Designing an antibody against a PemK/MazF family toxin

How can one binder satisfy a loop that mixes acidic, basic and aromatic side chains, together with neighbouring strands bearing greasy groups and lysine? That is the problem posed by this type II toxin-antitoxin system PemK/MazF family toxin from Solobacterium moorei. Every structure and outcome here is a model's prediction, not a measurement.

Target sequence: MQIYQTELEANKKVRPVLIIQNNLGNKYSPTTIVACLSSKTATKANIPTHYHLPEIDGLRYRSMVLCEQIRVIDKNRLMCKLARLSKSDMYAINVRLRISLDMSRSKKGIKVTP

Starting antibody Fv: VH: QVQLQESGPGLVAPSQSLSITCTVSGFSLTSYIDNWVRQPPGKGLEWLGMIGYEDGALYNSALKSRLSISKDNSKSQVFLKMNSLHTDDTARYYCARVRRADLVYWGQGTTLTVSS VL: DIVLTQSPASLSASVGETVTITCRASGNIDKYLAWYQQKQGKSPQLLVYYANKLADGVPSRFSGSGSGTQYSLKINSLQPDDFGSYYCQHDIDLIWTFGGGTKLEIK

Binder residues carry H: (heavy) or L: (light) and are numbered sequentially along each chain; unprefixed residues are the target's. Each design mutates the incumbent, the best design so far.

Design 1 makes H:S31T in CDR-H1, where serine packs against Ala83; H:L58M in CDR-H2, against Met79; and H:V104I in CDR-H3, without steady contact. Is this variant predicted to lose affinity?

Result: No, it gains predicted affinity and becomes the incumbent. H:Thr31 hydrogen-bonds to the backbones of Asp57 and Gly58, H:Met58 still meets Met79, and H:Ile104 grazes Arg60. The new bonds may help, but no mutation is isolated.

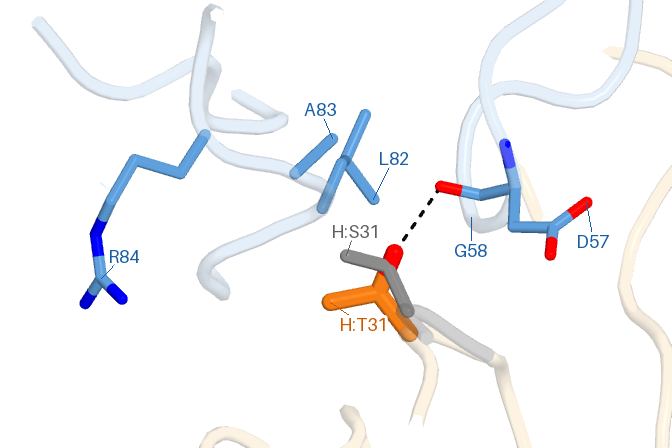
H:S31T near Asp57, Gly58 and Ala83, with the old side chain gray, the new orange and target residues blue. These views use one predicted model apiece and draw its polar contacts as dashes; the description keeps to bonds found in a majority of the models.

Design 2 combines H:A101N, L:D30N and L:L94K. The alanine packs against Arg60 and Tyr61 and bonds backbone to backbone with Arg60; the aspartate pairs with Lys40; the leucine touches Gln5 and Leu82. Is binding predicted to improve?

Result: No, it is far worse, with no reliable pose. Losing a salt bridge and putting charge beside Leu82 are plausible costs.

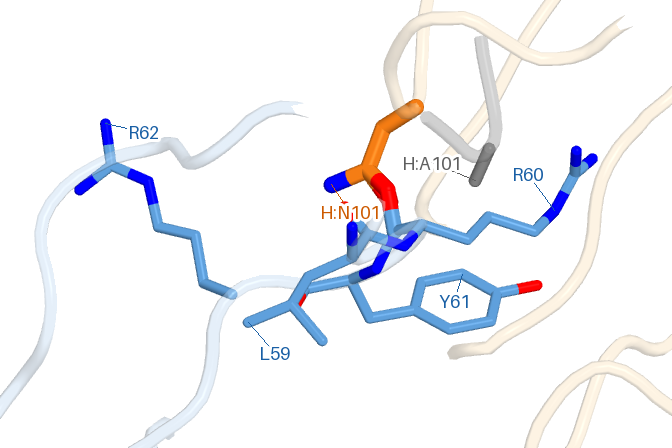
H:A101N near Arg60 and Tyr61.

Design 3 applies H:T31K to the threonine bonding with Asp57 and Gly58, H:M50F to a methionine grazing Cys80, and H:G56A to a glycine near Met79 and Cys80. Is this a better predicted binder than the incumbent?

Result: No, it is much poorer and cannot be placed confidently. All three side chains grow, so crowding is possible.

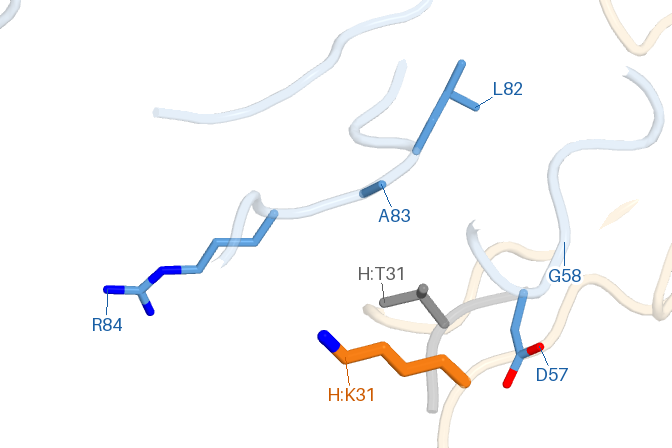
H:T31K near Asp57, Gly58 and Ala83.

Design 4 joins H:A101N, beside Arg60 and Tyr61, with H:L103R, which lacks steady contact, and L:D93R, against Val14. Does this strengthen or weaken the modelled complex?

Result: It weakens it greatly. H:Asn101 keeps Arg60 but loses Tyr61, and H:Arg103 finds no steady partner. L:Arg93 hydrogen-bonds with Gln5 and Val14 yet lies near Lys13, where repulsion may outweigh those gains.

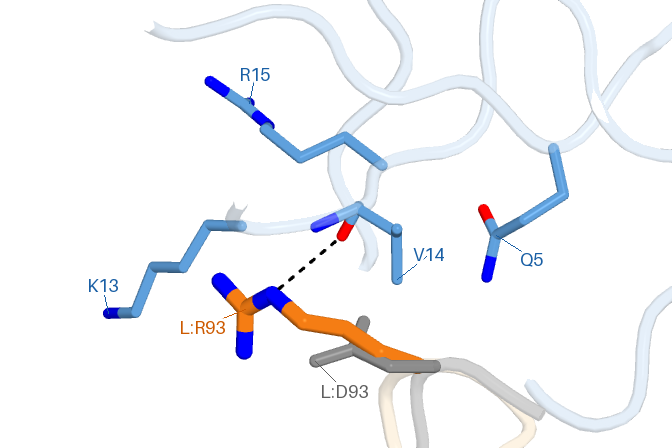
L:D93R near Gln5, Lys13 and Val14.

Design 5 makes L:Y32F, where tyrosine hydrogen-bonds to Ser39 and packs against it and Tyr61, and L:L94N, beside Gln5 and Leu82. Does predicted affinity fall?

Result: No, it is about preserved, and the incumbent stays. L:Phe32 keeps the packing without the hydrogen bond, while L:Asn94 trades greasy contact for a bond to Gln5. The hydroxyl seems dispensable, though new contacts elsewhere may compensate.

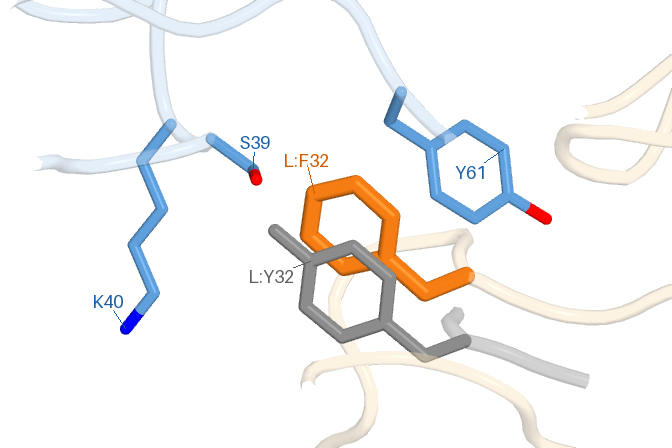
L:Y32F near Ser39 and Tyr61.

Design 6 pairs H:L29F, at a CDR-H1 position without steady contact, with H:D55E, where aspartate grazes Cys80. Is it expected to bind better?

Result: Yes, better, and it becomes the incumbent. H:Phe29 brushes Asp57, and H:Glu55 lightly reaches Tyr4, Cys80 and Lys81. Meanwhile H:Thr30 loses Asp57 and H:Thr31 its bond to Gly58, so contacts do not readily explain the gain.

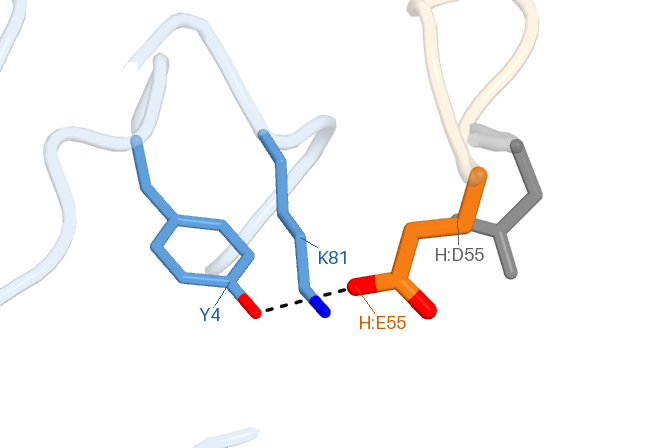
H:D55E near Tyr4 and Lys81.

Design 7 makes H:E55W, at that lightly touching glutamate, and H:R100D, where arginine packs against Glu55 and Ile56 and pairs with Asp57. Does the model rate it the better binder?

Result: No, far poorer, without a trustworthy pose. Aspartate facing two target acids is probably repelled, and tryptophan may add crowding.

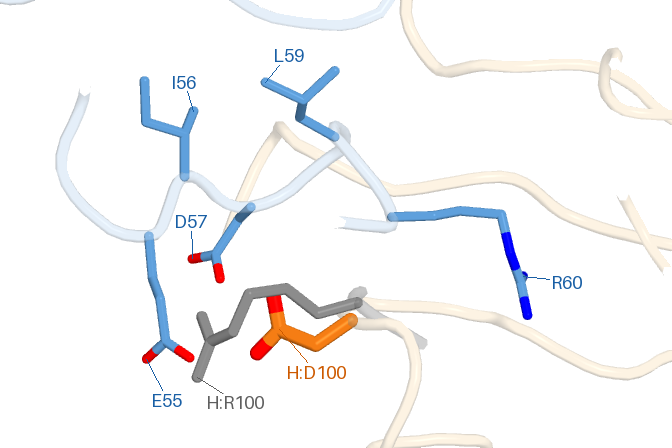
H:R100D near Glu55, Ile56 and Asp57, overlaid on the incumbent's pose.

Design 8 introduces H:G52R, where glycine skims Lys81, and H:A101M, against Arg60 and Tyr61. Is the predicted complex stronger or weaker?

Result: Much weaker, with no dependable pose. Arginine would bring positive charge toward Lys81, and methionine may not fit where the backbones meet.

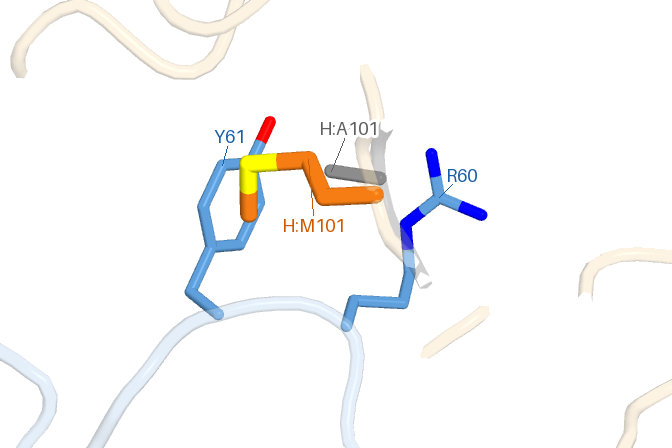
H:A101M near Arg60 and Tyr61, overlaid on the incumbent's pose.

Design 9 combines H:F29Y and H:G52I, which alter glancing contacts with Asp57 and Lys81 respectively, with L:Y50W, where tyrosine packs against Tyr61. Is predicted affinity lost?

Result: Yes, heavily, and the pose is uncertain. Both designs replacing H:Gly52 fare badly, perhaps for lack of room, though the other mutations could be responsible.

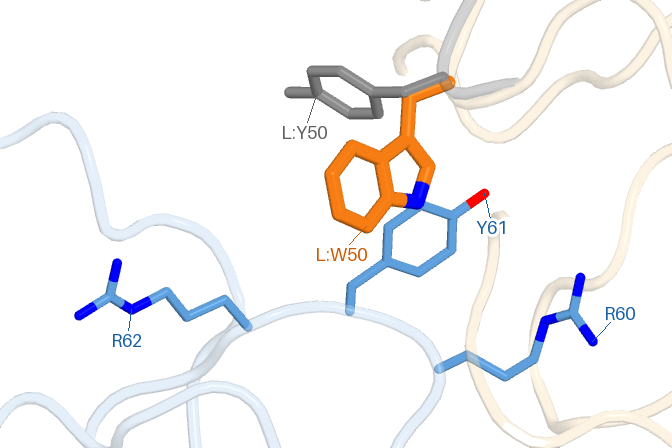
L:Y50W near Arg60 and Tyr61, overlaid on the incumbent's pose.

Design 10 makes H:Y32L, where tyrosine grazes Gly58, and H:R99D, where arginine forms a salt bridge with Asp57 and a backbone bond with Gly58. Is modelled binding better?

Result: No, far worse, and no convincing pose emerges. Turning attraction to Asp57 into repulsion is the likeliest cause.

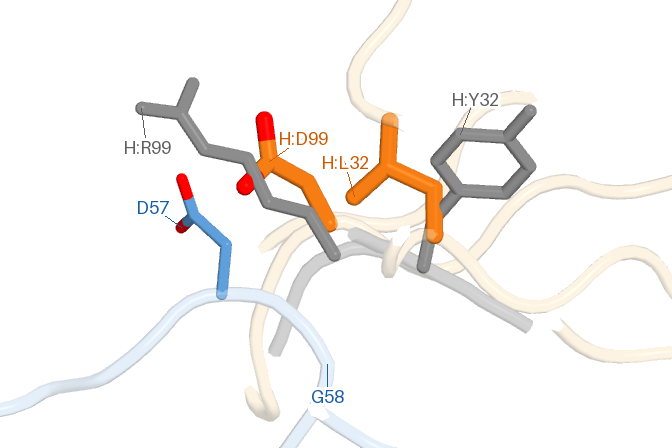
H:R99D and H:Y32L near Asp57 and Gly58, overlaid on the incumbent's pose.

Design 11 applies H:T31S beside Asp57 and Ala83, H:R99K at the Asp57 salt bridge, and L:Y32N against Ser39 and Tyr61. Should we expect a better binder?

Result: No, a much poorer one, with no reliable pose. Lysine keeps the charge but lacks arginine's forked hydrogen-bonding group, and asparagine gives up the aromatic ring; either could matter.

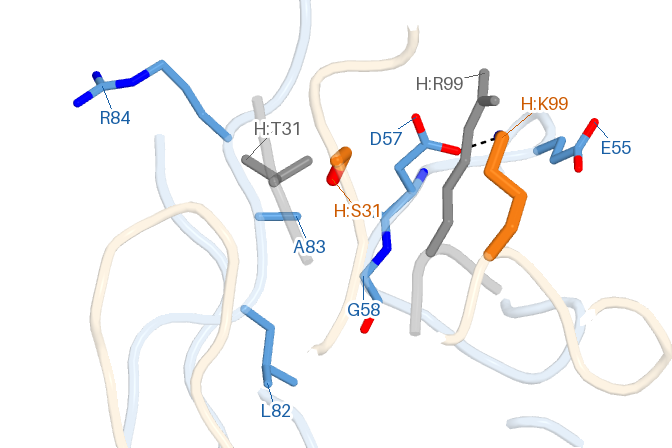
H:T31S and H:R99K near Asp57, Gly58 and Ala83.

Design 12 replaces both CDR-H3 arginines that pair with Asp57, through H:R99P and H:R100L. Does this strengthen or weaken the computed complex?

Result: It weakens it severely, leaving the pose unresolved. Both salt bridges become impossible, and proline, lacking an amide hydrogen, may also disrupt backbone pairing.

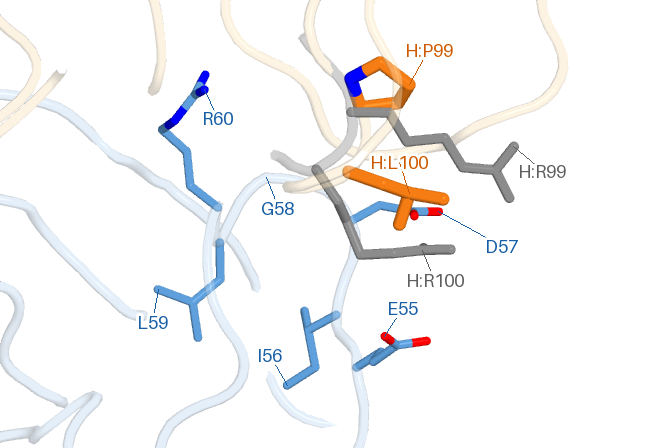
H:R99P and H:R100L near Glu55, Asp57 and Gly58, overlaid on the incumbent's pose.

Design 13 makes H:G56L, where glycine skims Met79 and Cys80, and L:D30E, at the Lys40 salt bridge. Is this variant predicted to lose affinity?

Result: Yes, a great deal. H:Leu56 packs against Met79 and Cys80, L:Glu30 switches to Lys13, and L:Leu94 loses Leu82. Despite its added packing, the new leucine may strain the loop or displace the binder.

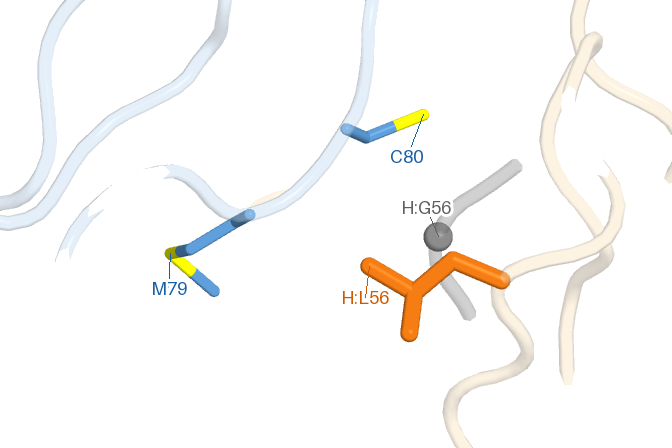
H:G56L near Met79 and Cys80.

Design 14 combines H:G56D, near Met79 and Cys80, with L:Y32H and L:Y50R, changing both tyrosines against Tyr61, the first also bonded to Ser39. Does predicted binding improve?

Result: No, it is far worse, and placement is uncertain. Tyr61 probably loses its aromatic support, and another glycine replacement may contribute.

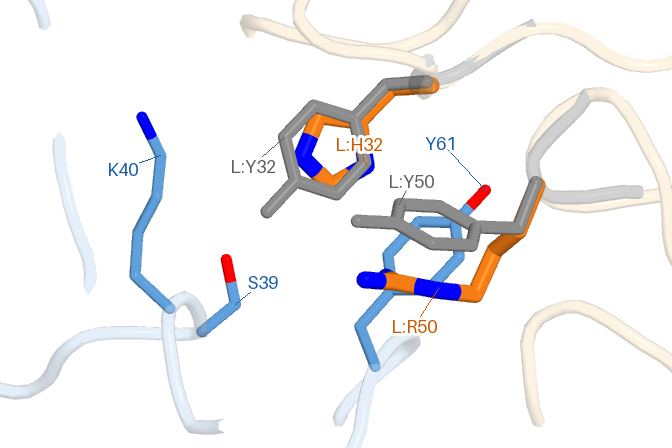
L:Y32H and L:Y50R near Ser39 and Tyr61, overlaid on the incumbent's pose.

Design 15 restores starting residues through H:T31S, beside Asp57 and Ala83; H:E55D, near Tyr4, Cys80 and Lys81; and H:M58L, against Met79. Is it a better predicted binder?

Result: No, they are on par, and the incumbent stays. H:Ser31 packs without the hydrogen bond, H:Asp55 grazes only Cys80, and H:Leu58 keeps Met79. This hints that the retained H:Phe29 and H:Ile104 underlie the earlier gains, perhaps by shaping their loops.

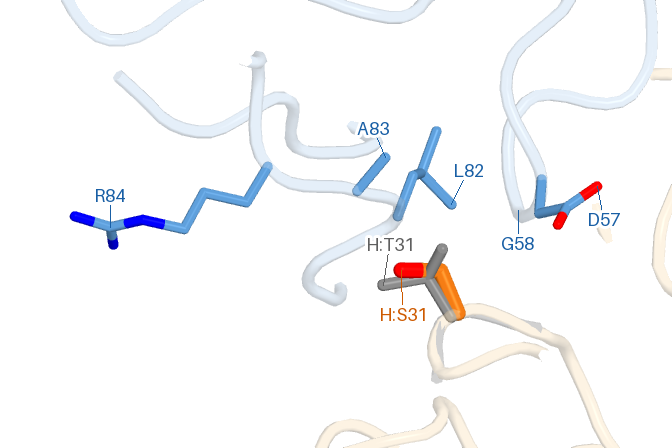
H:T31S near Asp57 and Ala83.

Design 16 makes H:G56I near Met79 and Cys80, L:Y50R against Tyr61, and L:L94R against Gln5 and Leu82. Is the modelled complex strengthened or weakened?

Result: Greatly weakened, with no credible pose. Every design replacing H:Gly56 does badly, suggesting a need for glycine's flexibility, although the two new charges at packing sites are also suspects.

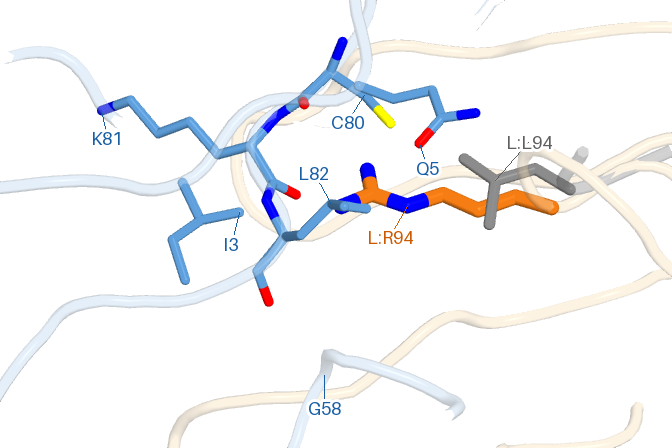
L:L94R near Gln5, Lys81 and Leu82.

Design 17 combines L:Y50D, against Tyr61; L:D91E, where aspartate touches Arg60 and hydrogen-bonds to Tyr61; and L:L94N, beside Gln5 and Leu82. Does predicted affinity drop?

Result: Yes, it drops. L:Glu91 gains a salt bridge with Arg60 but loses the Tyr61 bond, L:Asp50 only brushes Tyr61, and L:Asn94 touches Leu82. Since design 5 tolerates that asparagine, poorer contact with Tyr61 is the likelier cause.

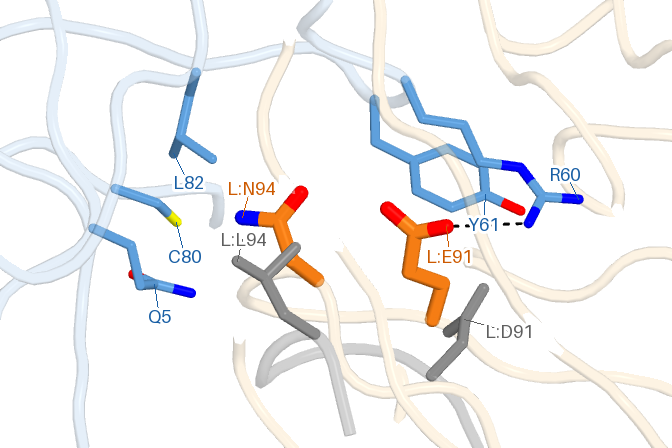
L:D91E and L:L94N near Gln5, Arg60, Tyr61 and Leu82.

Design 6 is the best overall, carrying H:L29F, H:S31T, H:D55E, H:L58M and H:V104I. It is predicted to bind far better than the start, with a confidently modelled interface.

Final sequence: VH: QVQLQESGPGLVAPSQSLSITCTVSGFSFTTYIDNWVRQPPGKGLEWLGMIGYEEGAMYNSALKSRLSISKDNSKSQVFLKMNSLHTDDTARYYCARVRRADLIYWGQGTTLTVSS VL: DIVLTQSPASLSASVGETVTITCRASGNIDKYLAWYQQKQGKSPQLLVYYANKLADGVPSRFSGSGSGTQYSLKINSLQPDDFGSYYCQHDIDLIWTFGGGTKLEIK

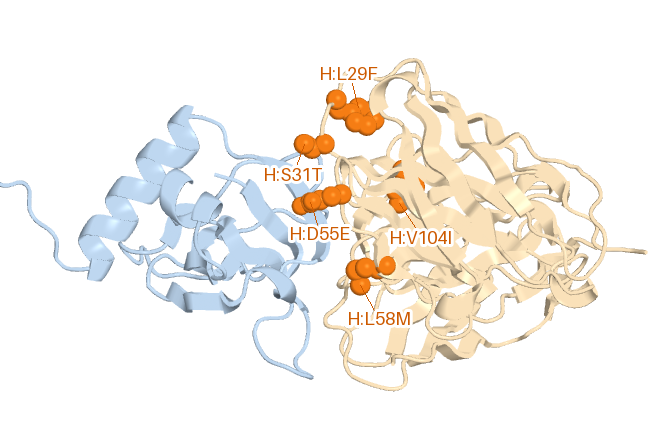
The final complex, with the target pale blue, the binder pale orange and side chains differing from the start as orange spheres.

What does this target want? With mutations tested only in groups, the lessons are inferences. The predictions favor arginines at H:99 and H:100 facing Asp57, and a small H:Ala101 where the backbone pairs with Arg60. They favor aromatic rings at L:32 and L:50 against Tyr61, with L:Asp91 alongside. Along the strands, they retain H:Tyr53 against Lys81 and Leu82 and accept leucine or methionine at H:58 against Met79. Acidic H:Glu54 and L:Asp30 complement Lys81 and Lys40, and H:Phe29 and H:Ile104 appear worth keeping despite little direct contact.

The predictions disfavor acids facing Asp57, positive charge near Lys13 or Leu82, enlarging H:Ala101, and replacing H:Gly52 or H:Gly56.